# A minibinder for cytochrome c oxidase assembly factor 6

The target is cytochrome c oxidase assembly factor 6 from flowering plants (Mesangiospermae): MMPDVLAKGRASCYKARDAFYACLEKESDKKPTEIATVGLLYPSECKKSRAEFVNRCRPTWVKHFDRQYCARRRVQRLLDSDGSRRGPLSIPESSNPKP

The starting design is a minibinder of 94 residues: GRVVTVTVVIEGVLVTLLMLVDENGRAVIAHRIERRDSRGRIHEVEFTDDLMDAIIRLTEEVERHGWSDREIRRRMRRLARRIARRVAREARAQ

This is the structural model for those sequences.
């Protein structure tokens, strides 16, 4: 009951989130005149996708995702490098190889 | 900035949490959750709302308290284990 409602809401939030950040990538050559959270700016071409994203997600989640987006290159590089130190054998609390 | 990473594996569930803390004390956390099935295939696992709220709350606590890397790692490890156990339990119920 409650998990089903939250799962549908979460999927809607994630879809709107991905659409907004995809818009930022697509319109990266446009002047970013609009203000999001945490110092993130975005072009007016993405106002509709931003509004959907903010509408379908909890405010604290929106802020969290904006921070992740701002740090995305550093975060992705670090997450990818984390797996380079693991062997095939288990270590304390065992680790599996990552894609 | 400071970087703290923890990786936990429980019952075929791999949880990685990564925290970045900048010079102003602002924090961002990232996660990757993977489950290995019986054929060895890796599936990325999506959080429940309460787990997402918990990782966000951890970043807010780091900003508020200004913990050392050791203290941040300890709390991240505790959360990563909670996540891994939850995911493993839910996988068994399917």
């Amino acid at each position: 009951m409650m998990p089903d409602v939250l799962a549908k809401g979460r999927a809607s939030c994630y879809k709107a989130r991905d659409a907004f950040y995809a818009c930022l990538e697509k319109e990266s050559d446009k002047k970013p005149t609009e203000i999001a959270t945490v110092g993130l700016l975005y072009p007016s071409e993405c106002k509709k996708s931003r509004a959907e994203f903010v509408n379908r997600c909890r405010p604290t989640w929106v802020k969290h995702f904006d921070r992740q987006y701002c740090a995305r290159r550093r975060v992705q590089r670090l997450l990818d490098s984390d797996g380079s130190r693991r062997g095939p054998l288990s270590i304390p609390e065992s680790s599996n190889p990552k894609p | 900035g400071r970087v703290v990473t923890v990786t936990v594996v429980i019952e075929g569930v791999l949880v990685t949490l990564l925290m970045l803390v900048d010079e102003n004390g602002r924090a961002v956390i990232a996660h990757r959750i993977e489950r290995r099935d019986s054929r060895g295939r890796i599936h990325e696992v999506e959080f429940t709302d309460d787990l997402m709220d918990a990782i966000i709350r951890l970043t807010e606590e780091v900003e508020r308290h200004g913990w050392s890397d050791r203290e941040i790692r300890r709390r991240m490890r505790r959360l990563a284990r909670r996540i891994a156990r939850r995911v493993a339990r839910e996988a068994r119920a399917q």

The site is largely helical and rich in arginine. At the start, binder helix 1 sets M52 and I56 against target W61, while its acidic residues D49, D53 and E63 pair with target arginines R10, R58 and R67. Binder strand 3 makes backbone hydrogen bonds to target R67 and Q68, and strands 1 and 2 reach the region around target L78.

All structures and outcomes here come from computation, and real binding may differ. Each round compares a variant with the incumbent, the best design up to that point.

## 1. E44A

Predicted affinity following E44A turns out essentially unchanged. Neither glutamate nor alanine at this strand 4 position holds a lasting contact with the target. The pose shifts, bringing binder R26 near the like-charged target R67 at no evident net cost. The starting design remains the incumbent.

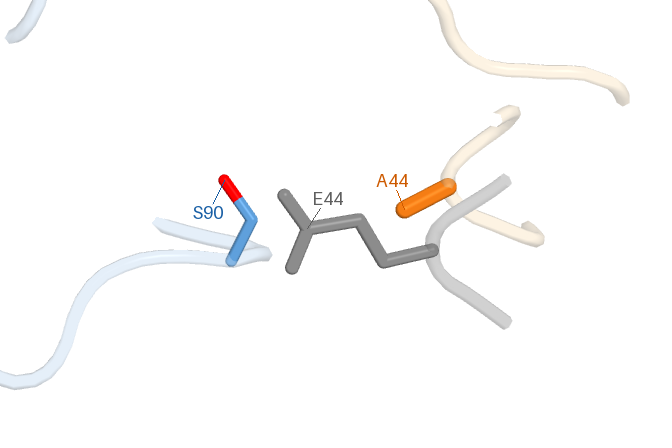
E44A near target S90, with the old side chain in gray, the new one in orange and the target in blue. Dashes in these pictures mark polar contacts in a single prediction; some don't hold up in repeat predictions, and the text doesn't count them.

## 2. R36L/I42K

R36L/I42K is expected to make the binder hold its target no differently. One mutation removes a positive charge from strand 3 and the other adds one to strand 4, but neither position engages the target consistently, before or after. The pair is not kept.

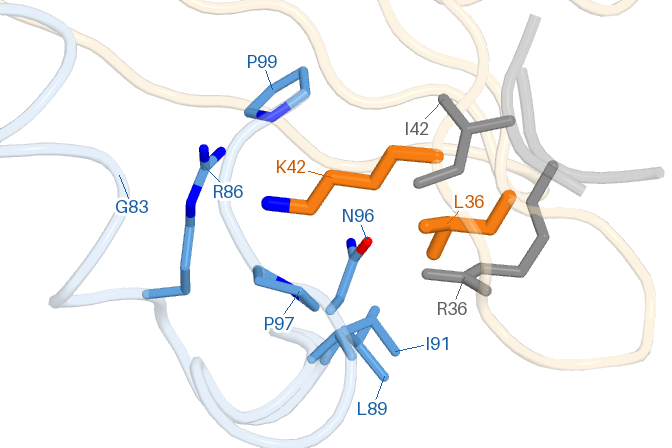
R36L/I42K, with target residues including R86, L89, I91 and P97.

## 3. M52Y/E63Y

Modelled binding after M52Y/E63Y deteriorates. In the incumbent, these helix 1 positions do different jobs: M52 rests against target W61, and E63 forms a salt bridge with target R67. Tyrosine may be too rigid for the first and lacks the charge for the second. The variant cannot be placed reliably on the target, however, and the two effects cannot be separated.

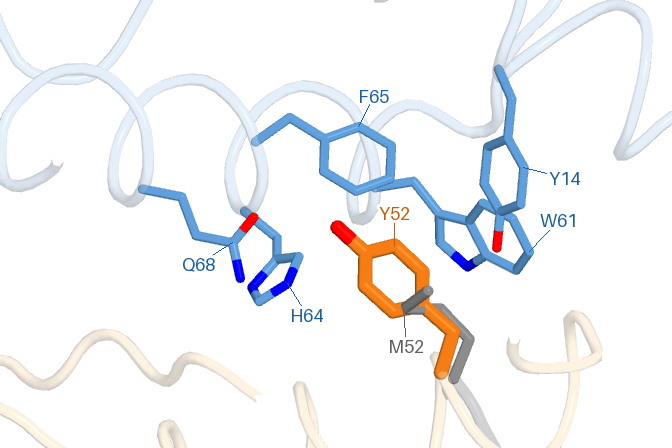
M52Y laid onto the earlier design's pose, with target Y14, W61, H64, F65 and Q68.

## 4. A30F/E44A

If the binder undergoes A30F/E44A, its complex with the target is predicted to form more readily. On strand 3, A30 only grazes target Q68, V75 and L79. In a shifted pose, F30 lies against Q68, A71 and R72, where a flat ring can cover both the alanine methyl and the carbon stems of the polar side chains.

E44A was neutral alone and still makes no stable contact, so the gain most likely belongs to A30F. Both mutations pass into the new incumbent.

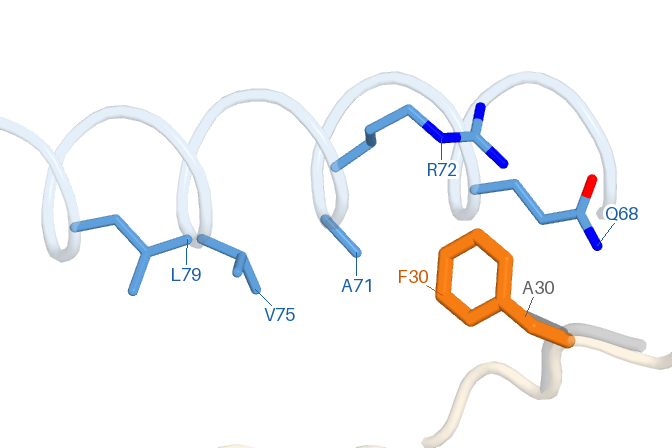
A30F beside target Q68, A71, R72, V75 and L79.

## 5. V28E

When V28E is put into the binder, computed affinity falls sharply. On strand 3, V28 sits against target R67 and Q68, whereas glutamate keeps only the packing with R67 and forms no salt bridge. The binder moves, losing the backbone hydrogen bond from I29 to target Q68, the contact of F30 with target R72 and the pairing of E63 with target R67.

New contacts from binder V3, L18 and L20 do not compensate. Valine, a branched residue well suited to strands, probably helps hold this segment in register, and it stays.

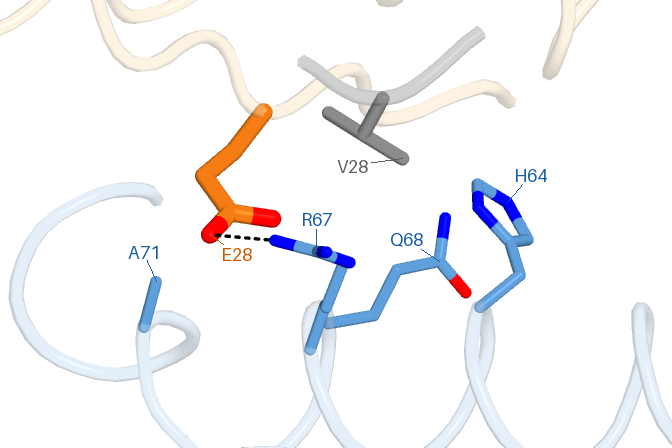
V28E with target H64, R67, Q68 and A71.

## 6. F30L/E46V

Affinity following F30L/E46V is predicted to be much lower. The pair removes the ring that covers target Q68, A71 and R72, along with a loop glutamate that pairs with target R10 and leans on Y14. No dependable pose emerges for the variant, and either loss could be responsible. The incumbent stands.

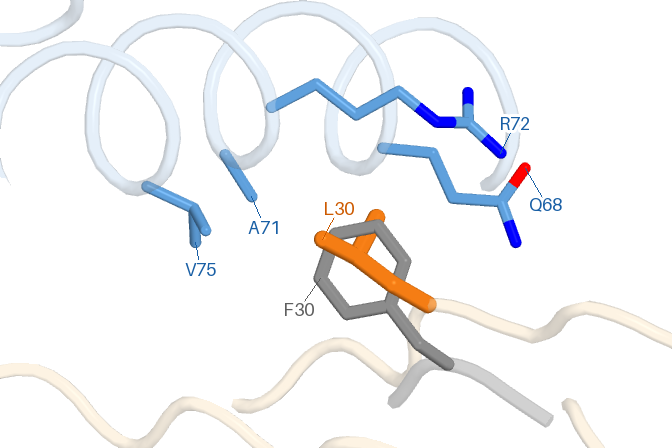
F30L with target Q68, A71, R72 and V75.

## 7. D53S

D53S makes the design a poorer binder in the prediction. From helix 1, D53 forms a salt bridge with target R58 and a hydrogen bond with W61. Serine, shorter and uncharged, sustains neither, and binder I56 also loses touch with W61. The carboxylate, which is retained, appears to secure the helix beside the tryptophan.

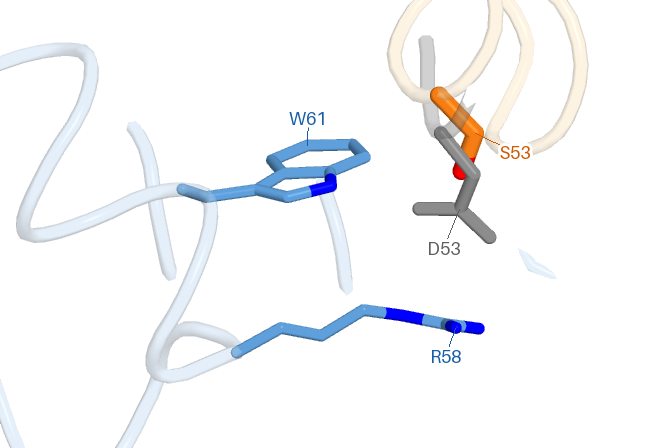
D53S with target R58 and W61.

## 8. I56L

Predicted binding after I56L weakens. Both isomers reach from helix 1 to target W61 and H64, so the contacts alone do not explain the loss. The pose does shift, suggesting that moving the branch point of the side chain alters its fit against these rings. Isoleucine stays.

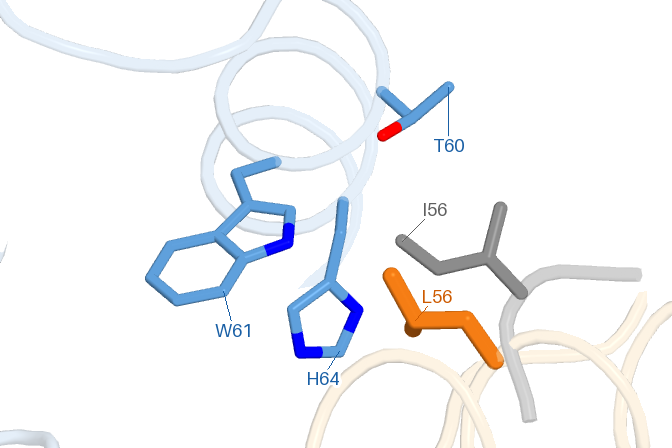
I56L with target T60, W61 and H64.

## 9. F30N

If the binder takes on F30N, the complex is expected to form less readily. Asparagine gives up the ring's packing along target Q68, A71 and R72 for a hydrogen bond to Q68 and a contact with L89. The pose changes, and binder L20 meets target V75. A small polar group seems a poor exchange for a broad aromatic face, even with a hydrogen bond, and F30 remains.

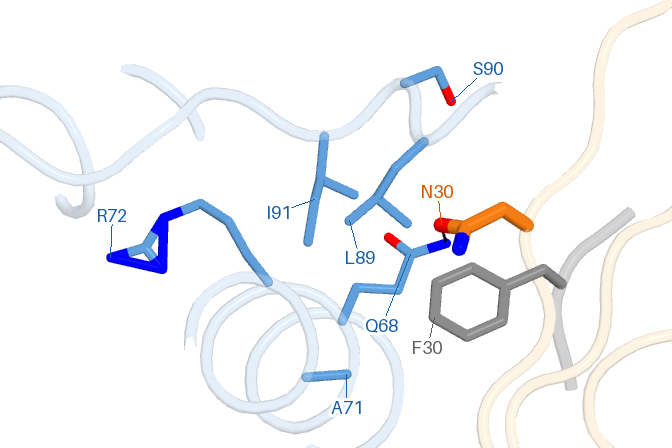
F30N with target residues including Q68, A71, R72 and L89.

## 10. E46Q/E63L

With E46Q/E63L in the binder, modelled affinity holds about level. Q46 still rests on target Y14 but lacks the salt bridge to R10, and L63 lets go of target R67. As the pose adjusts, binder A27 loses its backbone hydrogen bond to R67, binder F30 trades target R72 for V75, binder V3 meets target L78, and binder R32 bonds to the backbone of target G87.

Either the salt bridges contribute little or the new contacts offset their loss. The incumbent is unchanged.

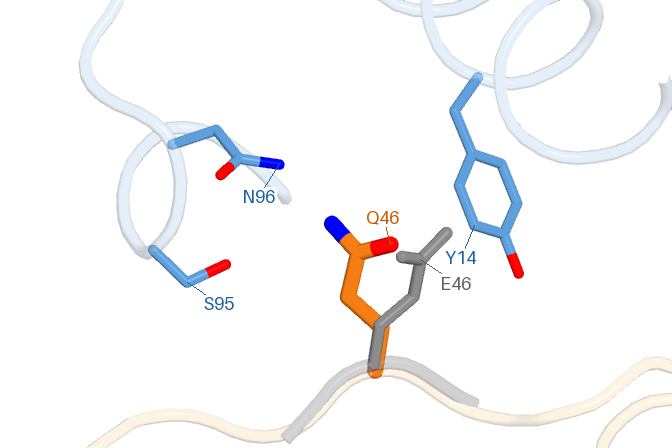
E46Q with target Y14, S95 and N96, the old binder laid onto the new pose.

## 11. T48D

Computed affinity following T48D turns out higher. This loop position only brushes target R10, whether it holds threonine or aspartate. The pose shifts, and binder F30 exchanges target R72 for V75. A negative charge near R10 may add attraction at a distance, though no new contact at the mutated position accounts for the gain. T48D joins A30F/E44A in the incumbent.

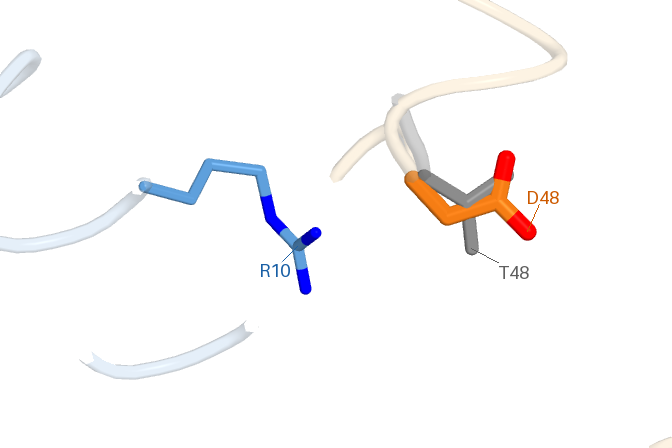
T48D with target R10, the old binder laid onto the new pose.

## 12. L20R/E34K

L20R/E34K is predicted to make the design bind far less well. On strand 2, L20 makes a hydrophobic contact with target V75, while arginine, in an altered pose, merely skims A71, R74 and V75. Position 34 on strand 3 has no regular partner in either form.

Both mutations make the binder more positive, which plausibly disfavors an arginine-rich site, and the lost packing may add to the cost. Their separate shares are unknown, and neither is kept.

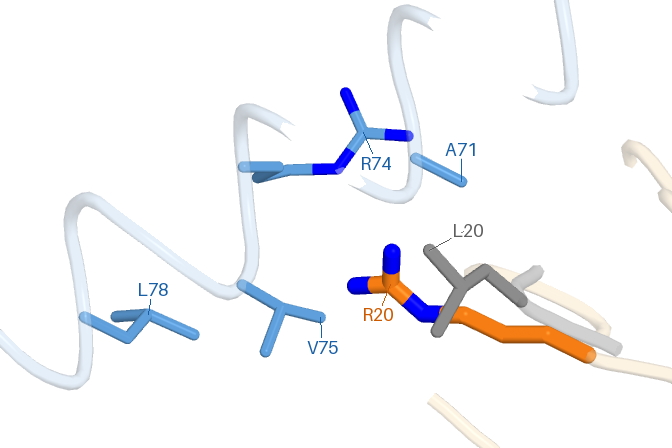
L20R with target A71, R74, V75 and L78.

## 13. I29W

Binding after I29W declines in the model. The backbone hydrogen bond from this strand 3 position to target Q68 survives, the indole adds packing against H64 and Q68, and binder M52 reaches target Y14. These gains leave the outcome unexplained, though the bulky ring may strain the local fit. The incumbent keeps I29.

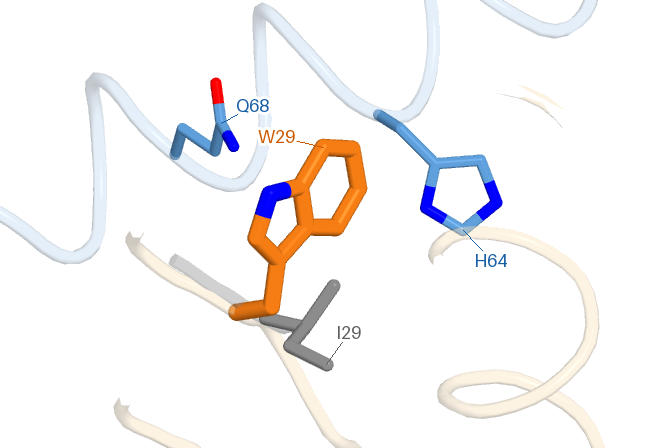
I29W with target H64 and Q68.

## 14. A27Y

If the binder undergoes A27Y, the modelled complex forms less readily. This strand 3 residue bonds to target R67 through its backbone in both designs, and the tyrosine ring finds no partner of its own. Binder V21 gains a backbone hydrogen bond to target R74. The contacts show no clear cause for the loss, and alanine is retained.

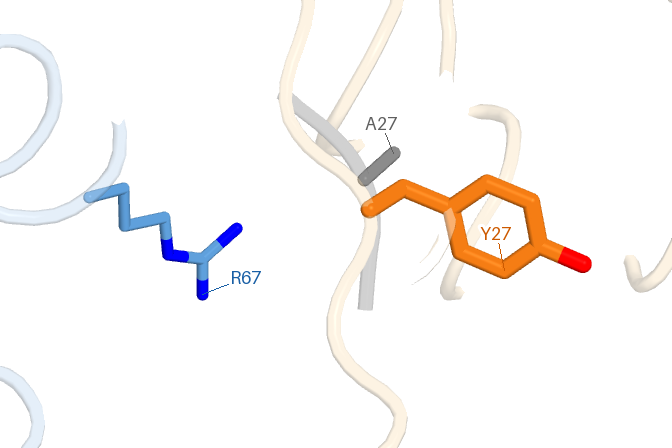
A27Y with target R67.

## 15. M52S

When M52S enters the binder, predicted affinity drops steeply. Methionine extends from helix 1 to both target W61 and F65, but serine reaches only W61. A new contact between binder L18 and target V75 does not make up the difference. This aromatic patch appears to need a long nonpolar side chain, and the tyrosine variant of round 3 hints, inconclusively, that bulk alone is not enough. M52 stays.

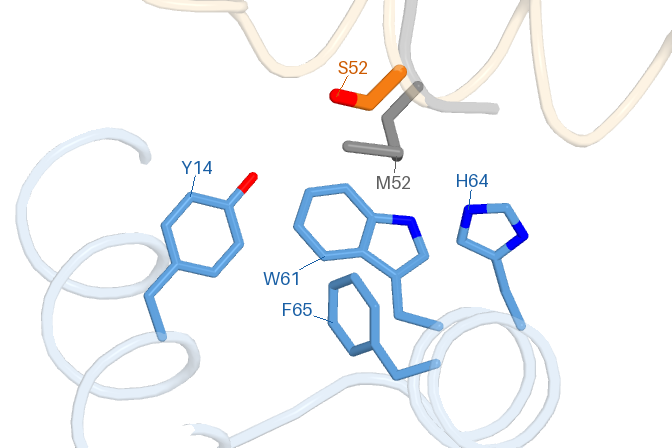
M52S with target Y14, W61, H64 and F65.

## 16. F47L

Affinity following F47L is computed to be higher. The loop residue itself is marginal to the interface: phenylalanine grazes target R10 and Y14, and leucine only R10. The pose shifts, however, so that binder L18 meets target P92, while binder F30 leaves target V75 for R72 and I91. The benefit is probably indirect, arising from better seating against this target loop. F47L is carried forward.

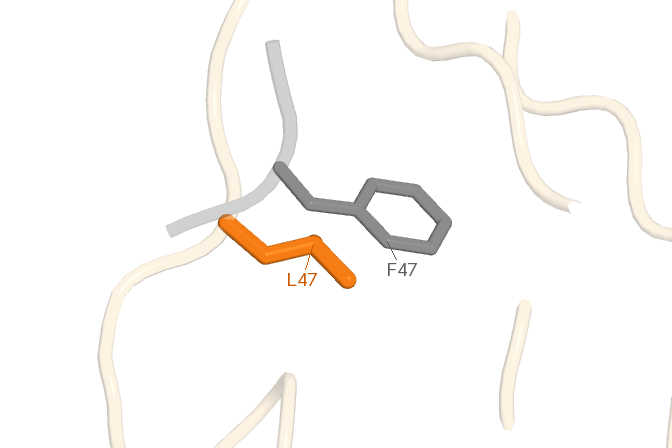
F47L, with no target residue near enough to be drawn.

## 17. M19L/D49S

M19L/D49S leaves the design binding about as before, by prediction. Position 19 on strand 2 has no persistent target contact with either side chain. On helix 1, S49 replaces the salt bridge to target R10 with a hydrogen bond, stays against W61 and adds a contact with L6. Binder E46 and I56 also gain packing with target R10 and T60, respectively. These exchanges may balance, and the incumbent is retained.

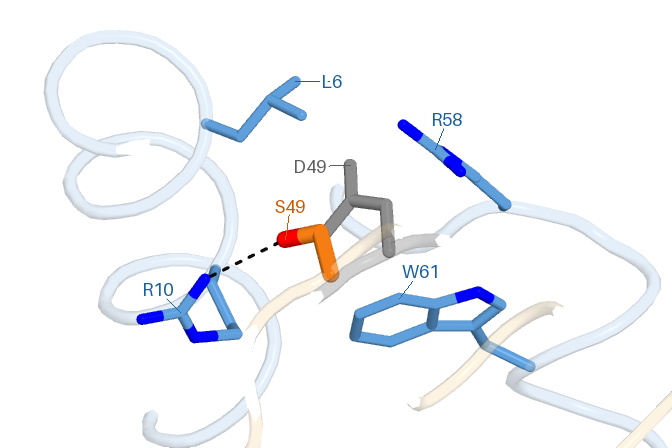
D49S with target L6, R10, R58 and W61.

## 18. F30L

Predicted binding after F30L deteriorates severely. In the incumbent, F30 spans target Q68, A71 and R72 on the helix and I91 and P92 on the loop. Leucine keeps only Q68, the pose moves, and binder L18 parts from target P92. Unlike round 6, this variant isolates the mutation. Hydrophobicity alone seems insufficient here, and the reach and flat face of the ring probably matter. F30 is kept.

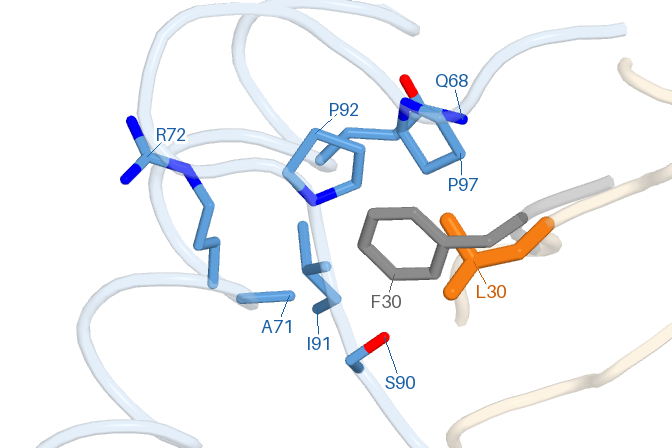
F30L with target residues including Q68, A71, R72, I91 and P92.

## The resulting design and what the target favors

The best design is the incumbent from round 16, which carries A30F/E44A/F47L/T48D. It is predicted to bind far better than the start, and its interface is modelled with confidence.

Its sequence is: GRVVTVTVVIEGVLVTLLMLVDENGRAVIFHRIERRDSRGRIHAVELDDDLMDAIIRLTEEVERHGWSDREIRRRMRRLARRIARRVAREARAQ

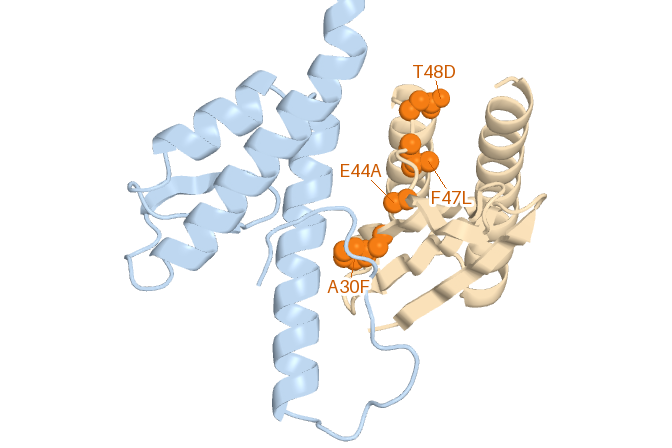
The whole final complex, with the target in pale blue, the binder in pale orange and the side chains of A30F/E44A/F47L/T48D as orange spheres.

The predictions favor a binder anchored by strand 3 and helix 1. On the strand, they favor phenylalanine at position 30, between the target helix at Q68 to R72 and the loop at I91 and P92, over alanine, leucine or asparagine. Beside it, they prefer valine to glutamate at 28. Binder A27 and I29 bond through their backbones to target R67 and Q68, and both fare better than the large aromatic residues tried in their place.

On the helix, the predictions favor a long, flexible nonpolar residue at 52 against target W61 and F65, isoleucine at 56 against W61 and H64, and aspartate at 53 to engage R58 and W61. The salt bridges from binder E46, D49 and E63 look more dispensable, although each was tested only alongside another mutation. In the binder loop, aspartate at 48 and leucine at 47 are preferred despite making little direct contact.

The changes to avoid, on these predictions, are shrinking the anchors at 30 and 52, putting an acid at 28, and adding positive charge at the expense of nonpolar packing near this already basic surface.